The target was baculoviral IAP repeat-containing protein 3 from Elysia, or possibly a single domain of it. Its site was a mostly helical surface, with leucines and a tryptophan set among polar and acidic side chains.

Target sequence: MASYESRLATFSHWPLDNIISREEVAQAGFFYTGDSDCTRCYCCGGGVRNWKREDNAWLEHARWFPCCALVQSTLSEELVDVVREMRKNNQKITTDSVNHELTRTQAKQNKDDQMDEMDTSRD

The starting minibinder, 88 residues long: SERKIRRIARRQRKVFKRIKKLVKNNPGVQKKFRKLELDFILAFASGNFDKAIRILKRIIKLLRKSGLNPKKVRRIERELRRIIKEIQ

A model of the two together, with the target as the first chain:
């Protein structure tokens, strides 16, 4: 299941083509179990089901299994950290909400950098 | 190869960090860049390399139009075009 083509082949009876494409789900490391809409990562074995139209498969992978080696090696550390914090705060995770949170986090980091510059200039 | 992909990702992360610093005082440009950054990460993670290249080119266009330091923009553009060439 490490190859995309092998994972994609498991989706022959995927019931959610009108909701989330089998290609997107397979590209994010999942194979189809053949049962309902249940999928599992070939790397961490983590299961995802109840796929929704607004879901992004990589973001769902990071949301539920942030310590997965595939997630950690493939997505940026910042992105995984943001998704993990959003999950802790019970925030909805979509491409739009993650983008909003990345922008908000950058603005906070910019303020903290300015504060640090003022503090270090005392010498 | 997987080693090549990891090297490209490391180079891309360094360039994007420089872009974040360059745009930090420009909220409109920052918002547009963060969207393109997320789109790139997801496209590249999915192996959608044609889309990933198109996103890098859109980042170059964004920076050229933003009125930022032209020397820094040219340096970043050169690094992004190097990444584009490596993905191809």
């Amino acid at each position: 299941m490490a190859s995309y083509e092998s994972r994609l082949a498991t989706f022959s009876h995927w019931p959610l083509d009108n909701i989330i494409s089998r290609e997107e789900v397979a590209q994010a490391g999942f194979f189809y179990t053949g049962d309902s809409d249940c999928t599992r990562c070939y790397c961490c074995g983590g299961g995802v089901r109840n796929w929704k139209r607004e879901d992004n498969a990589w973001l769902e992978h990071a949301r539920w299994f942030p310590c997965c080696a595939l997630v950690q090696s493939t997505l940026s550390e910042e992105l995984v950290d943001v998704v993990r914090e959003m999950r802790k705060n019970n925030q909805k995770i979509t491409t739009d909400s993650v983008n909003h949170e990345l922008t908000r986090t950058q603005a906070k980091q910019n303020k903290d950098d300015q504060m640090d510059e003022m503090d270090t200039s005392r010498d | 190869s997987e080693r090549k992909i990891r090297r490209i990702a490391r180079r891309q992360r360094k360039v994007f960090k420089r872009i974040k610093k360059l745009v930090k005082n420009n909220p409109g440009v920052q918002k547009k860049f963060r969207k393109l950054e997320l789109d790139f990460i997801l496209a590249f993670a999915s192996g959608n390399f044609d889309k990933a290249i198109r996103i890098l080119k859109r980042i170059i266009k964004l920076l050229r139009k933003s009125g930022l330091n032209p020397k820094k923009v040219r340096r970043i553009e050169r690094e992004l075009r190097r990444i584009i060439k490596e993905i191809q």

All structures and outcomes here were computed, and none was backed by an experiment.

The binder began with its second helix against the target, from target Q27 and W58 at one end to target T103 and Q106 at the other. Each round applied a pair of edits to the reference, meaning the best design so far. Edits always refer to binder residues.

Round 1 paired K35L with I41V in the second helix. K35 lay against target N99 and shared a backbone hydrogen bond with it, while I41 grazed target L75, S76 and L79. The pair was expected to reduce affinity sharply. V41 settled on target L75, but L35 only brushed N99 and T103, so the looser hold there may have outweighed the gain.

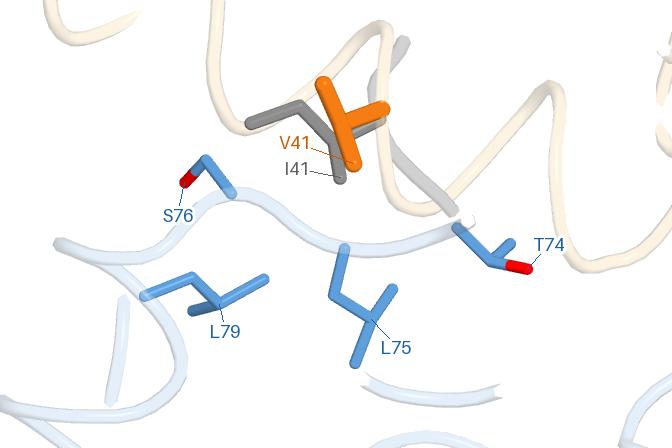
I41V is shown near target T74, L75, S76 and L79, with the old side chain gray, the new one orange and target residues blue. Only one of the repeated predictions is pictured each time, with dashes for its possible hydrogen bonds; the text follows the consensus of the predictions, so the two can differ.

Round 2 tried K24Q and I41S. K24, in a loop, met target N110 through packing and a backbone hydrogen bond, and I41 bordered the target's leucines. These edits were expected to hurt badly. No reliable pose emerged, though a small, polar serine plausibly made a poor neighbor for leucines.

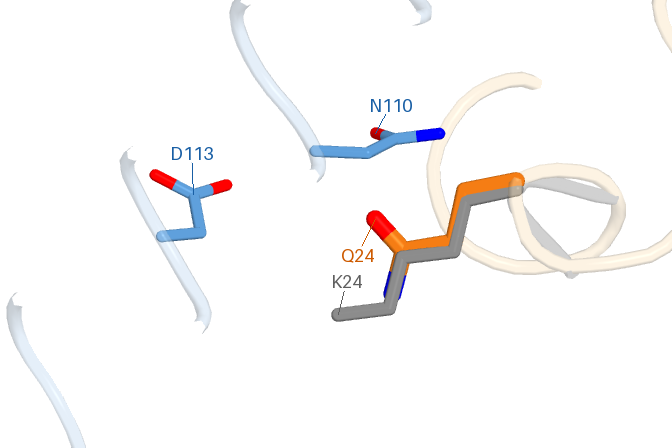
K24Q is laid onto the earlier design's pose beside target N110 and D113.

Round 3 combined R34E with N48A. R34, in the second helix, formed a salt bridge with target E78 and leaned on L102, while loop residue N48 hydrogen-bonded to target Q27. Affinity was expected to fall steeply. E34 rested on target Q106, and A48 had no lasting partner. Placing an acid near target E78 while removing a hydrogen bond probably contributed.

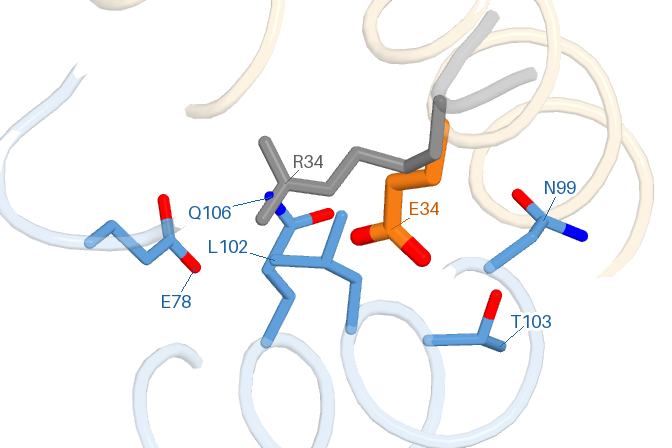
R34E appears with target E78, L102 and Q106.

In round 4, R34S replaced the same arginine, and A45R replaced a second-helix alanine that sat against target W58. This was expected to hurt greatly. The binder could not be placed with confidence, so it was only a guess that a long, charged side chain suited the tryptophan's surroundings less than a methyl group did.

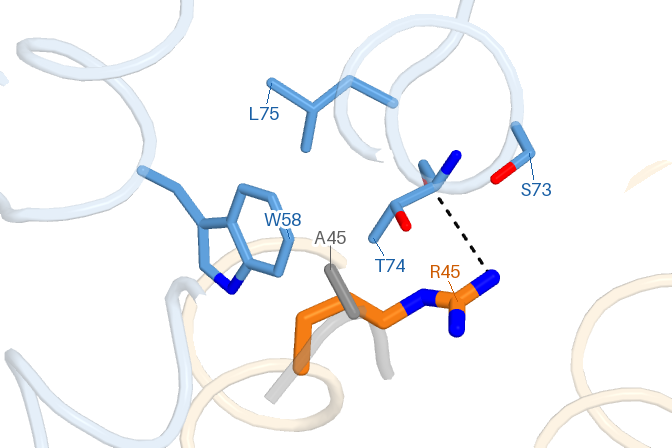
A45R is shown beside target W58, T74 and L75.

Round 5 brought K31L and S46N, toward opposite ends of the second helix. K31 touched target T103, while S46 touched target Q27 and hydrogen-bonded to W58. The edits were expected to reduce affinity. L31 moved to target Q106, and N46 kept the hydrogen bond but lost the packing. Binder K24 and K35 also shed contacts, suggesting a less snug fit.

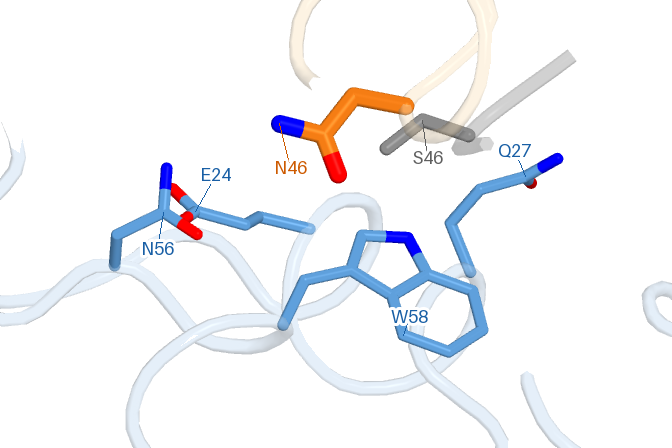
S46N appears near target Q27, N56 and W58.

Round 6 changed the middle of the interface with L38V and L42F. L38 nestled among target L79, T95, V98, N99 and L102, and L42 lay on target L59. A large loss of affinity was expected. F42 added contacts with target L79 and T95, but V38 retained only N99 and L102. Valine was probably too short for this largely nonpolar pocket, even with a bigger neighbor.

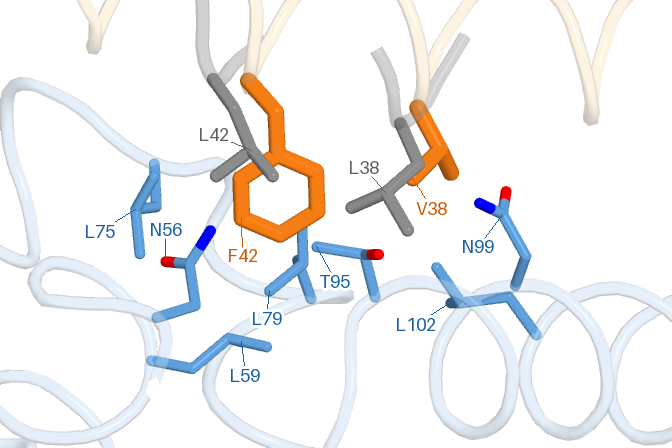
L38V and L42F are shown among target L59, L79, T95, N99 and L102.

Round 7 tested K20E and L42I. K20 reached from the first helix to form a salt bridge with target E78, while L42 covered target L59. The pair was expected to hurt severely and gave no dependable pose. Charge reversal could have turned attraction into repulsion, although the branching of isoleucine might also have mattered.

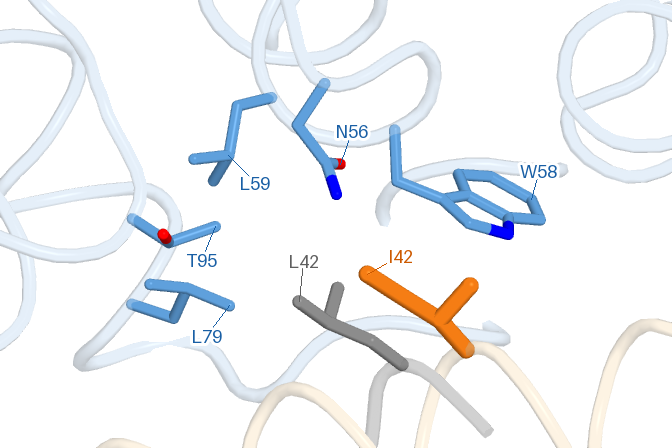
L42I appears with target N56, W58, L59 and L79.

Round 8 made R34Y and A45E, changing the partners of target E78 and W58, respectively. This was expected to reduce affinity heavily. The pose was too uncertain to supply an explanation, though pressing a charged glutamate against a tryptophan would generally be costly.

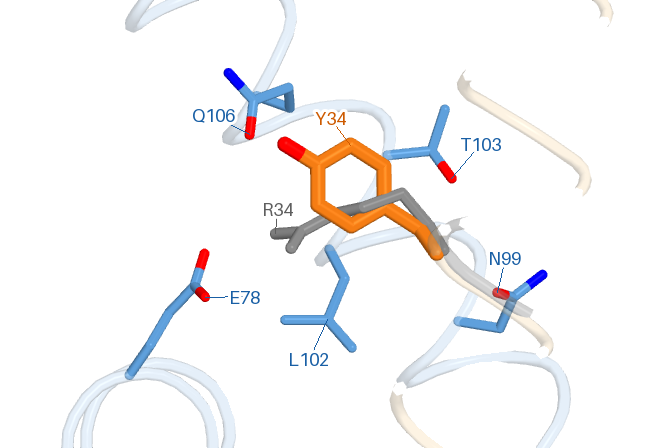
R34Y is overlaid on the earlier design's pose near target E78, L102 and Q106.

Round 9 joined K31F to D39T in the second helix. K31 rested on target T103, and D39 skimmed target T95. The combination was expected to hurt a great deal. Neither new residue held a steady contact, and the binder shifted, losing its backbone hydrogen bonds with target N99 and N110. The damage seemed to reach beyond the edited positions.

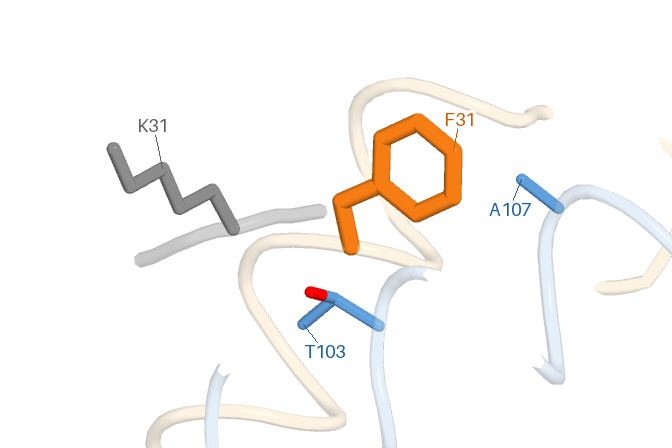
K31F is shown with target T103 and A107.

Round 10 introduced R34Q at the salt bridge to target E78, and I41R at the light contact with target L75, S76 and L79. Affinity was expected to drop sharply. No trustworthy pose was found, but bringing a charge up to the target's leucines was one possible cause.

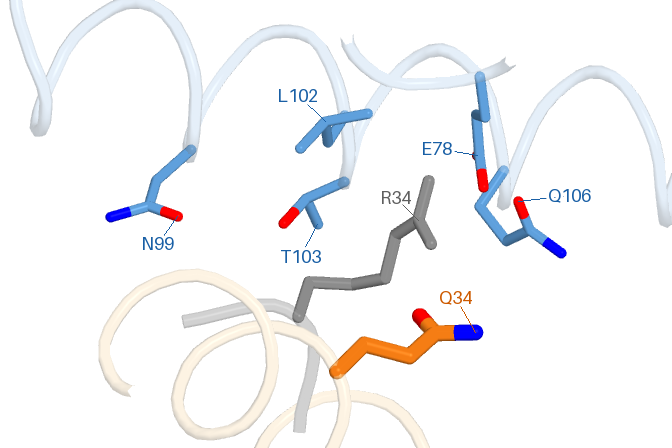
R34Q appears beside target E78, L102 and Q106.

Round 11 edited the start of the second helix with P27Q and Q30L. P27 had no regular target contact, and Q30 lay against target Q106. The pair was expected to enhance affinity and became the reference. The binder's new Q27 grazed target A107 and N110, L30 stayed on target Q106, and binder R34 gained a hydrogen bond to that same glutamine. Removing proline may have relaxed the backbone, or leucine may have steadied the helix, but neither edit was tested alone.

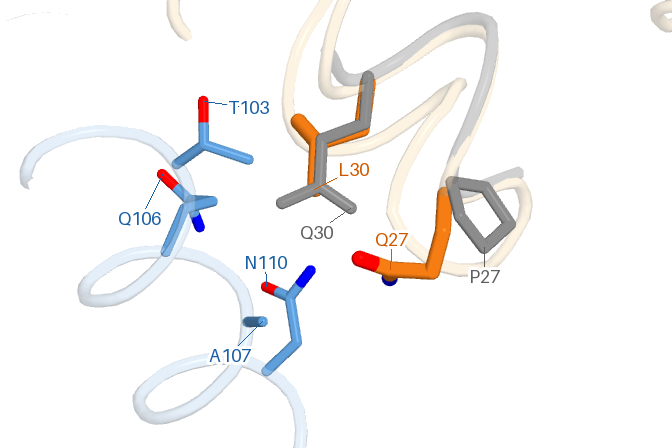
Q30L and P27Q are shown near target T103, Q106, A107 and N110.

With those edits carried forward, round 12 added R34P and I41M. R34 now bridged to target E78 and hydrogen-bonded to Q106 and the L102 backbone, while I41 still skimmed target L75, S76 and L79. The change was expected to hurt. M41 pressed more closely on that patch and P34 met target T103 and Q106, but binder L30 and K31 lost their packing. Proline likely disturbed the helix.

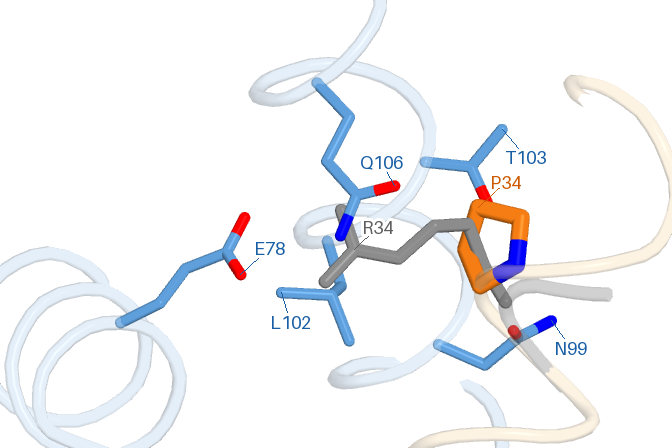
R34P appears with target E78, T103 and Q106.

Round 13 used R34A and A45L, shortening the side chain beside target E78 and L102 and enlarging the one on target W58. This was expected to reduce affinity greatly. L45 touched target W58 and T74 and made a backbone hydrogen bond to W58, but A34 hardly reached the target. Alanine perhaps left too much surface uncovered, especially as binder L30 also left target Q106.

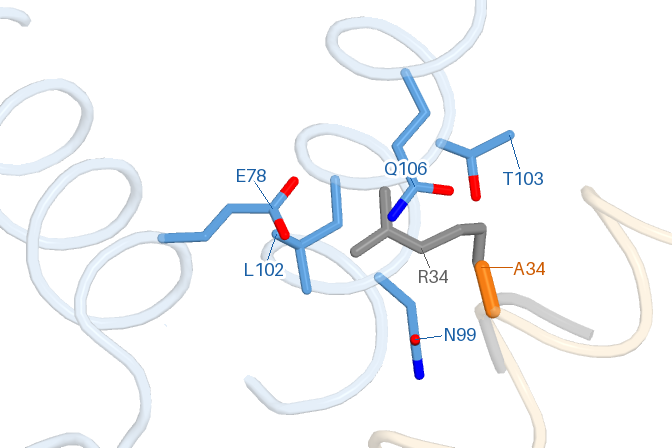
R34A is shown near target N99, L102, T103 and Q106.

Round 14 put A45I next to S46F. Both old residues contacted target W58, and S46 also touched target Q27. The edits were expected to hurt badly. Without a credible pose the cause stayed unclear, although adjacent bulky side chains may have crowded this end of the helix.

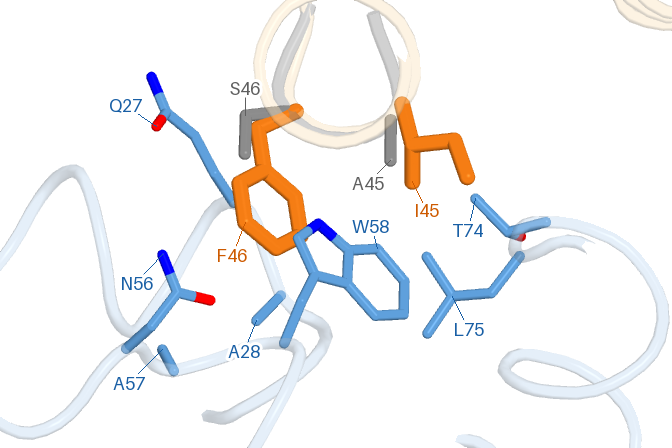
S46F and A45I are laid onto the earlier design's pose beside target Q27, W58 and T74.

Round 15 paired R34I with F44L. R34 held its links to target E78, L102 and Q106, whereas F44, on the same helix, had no stable target contact. This was expected to help, and both edits entered the reference. I34 lay across target L102, T103 and Q106, while L44 remained out of contact.

The first helix also engaged: binder E2 formed a salt bridge with target R7, and binder R6 and R13 settled on target S73 and S76. Meanwhile, binder S46 and N48 lost their contacts. Compact nonpolar packing may have made up for the arginine's bonds, though F44L could have contributed by adjusting how the binder's helices sat together.

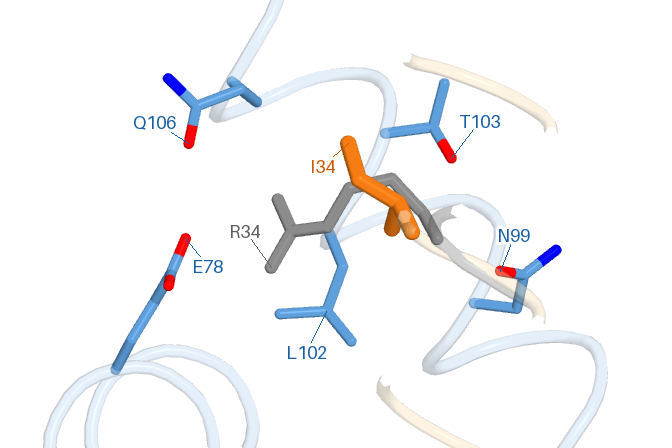
R34I appears among target E78, L102, T103 and Q106.

Round 16 made R11E and K14R at first-helix positions with no consistent target partner. Affinity was expected to stay about the same, and the reference was kept. Neither new side chain engaged the target, which probably explained why even a charge reversal was tolerated.

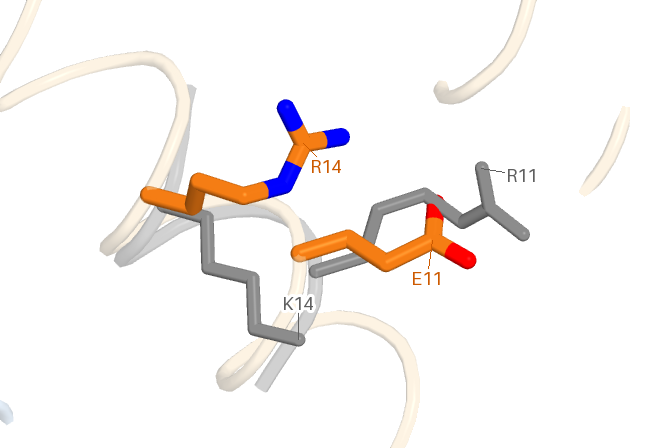
R11E and K14R are shown with no target residue close enough to draw.

Round 17 combined K20R with I34E. K20 paired with target E78, and I34 covered target L102, T103 and Q106. The edits were expected to reduce affinity steeply. R20 preserved the salt bridge, but E34 kept only the packing on target Q106 and brought its negative charge close to E78. Repulsion and lost packing made the glutamate the likelier cause.

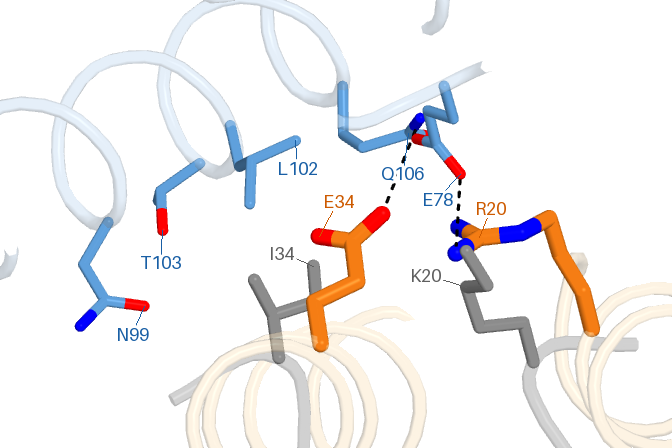
I34E and K20R appear with target E78, L102, T103 and Q106.

Round 18 tried I5N and A9S in the first helix, where I5 brushed target T74 and A9 brushed target S73 and T74. They were expected to make little difference and were not retained. Neither new residue kept a contact. Binder E2, R6 and R13 lost interactions while binder S46 and N48 regained theirs, suggesting a roughly even trade.

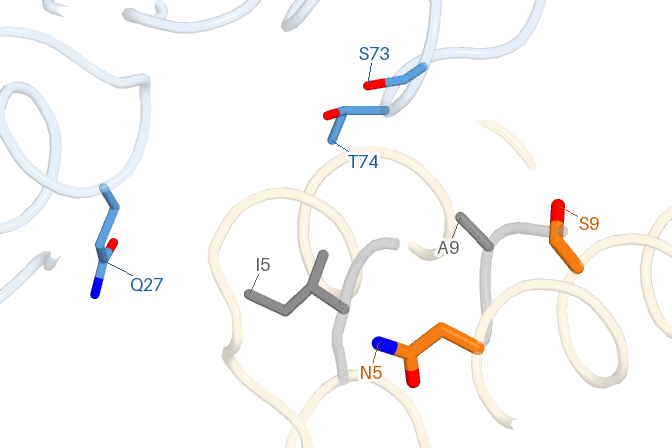
A9S and I5N are shown near target Q27, S73 and T74.

Round 19 tested R13L and A45W. R13 hydrogen-bonded to the backbone of target S73 and rested on S76, while A45 met target W58 through packing and a backbone hydrogen bond. The pair was expected to hurt. W45 kept those contacts and reached target T74, but L13 only grazed target S76, and binder I41 lost its packing on target L75. Those losses may have outweighed new hydrogen bonds between binder R6 and target S73.

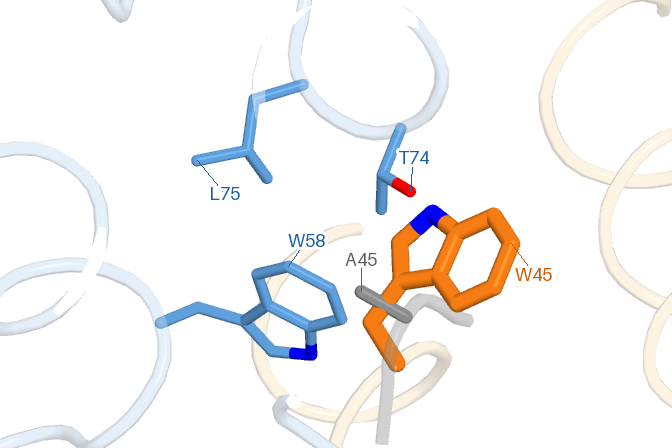
A45W appears beside target W58, T74 and L75.

The best design overall came from round 15 and carried P27Q, Q30L, R34I and F44L. Together these edits were expected to enhance affinity greatly over the start, and the interface was predicted with confidence.

Final sequence: SERKIRRIARRQRKVFKRIKKLVKNNQGVLKKFIKLELDFILALASGNFDKAIRILKRIIKLLRKSGLNPKKVRRIERELRRIIKEIQ

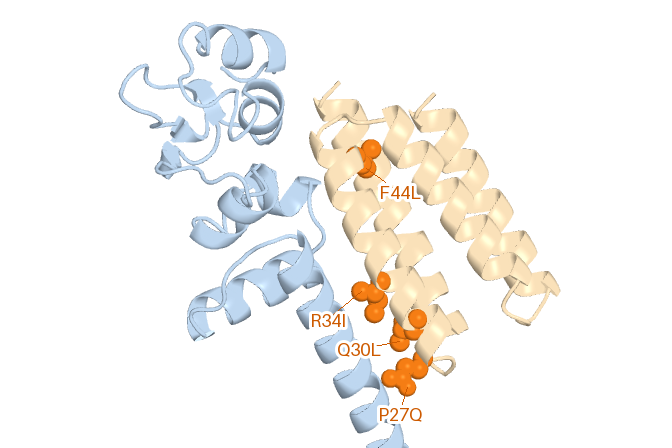
The whole final complex is shown with the target pale blue, the binder pale orange and side chains that differ from the start as orange spheres.

For this target, the predictions favored a helix with a closely fitted nonpolar face. Binder L38 filled the central pocket around target L79, V98 and L102, flanked by binder I41 on target L75, binder L42 on target N56 and L59, and the small binder A45 on target W58. Toward the other end, binder L30 and I34 covered the target helix from L102 to Q106, though each arrived with a second edit. Polar support came from binder K20 at target E78, binder K24, K31 and K35 along the target's N99 to N110 stretch, and binder R13 at target S73 and S76.

Because edits came in pairs, the warnings were inferences. The predictions disfavored new acids at binder positions 20 and 34 near target E78, proline or very small residues at 34, a shorter side chain at 38, polar or charged residues at 41, and added bulk or charge at 45. They favored medium-sized aliphatic side chains along the center, alanine against the target's tryptophan, and a positive charge within reach of target E78.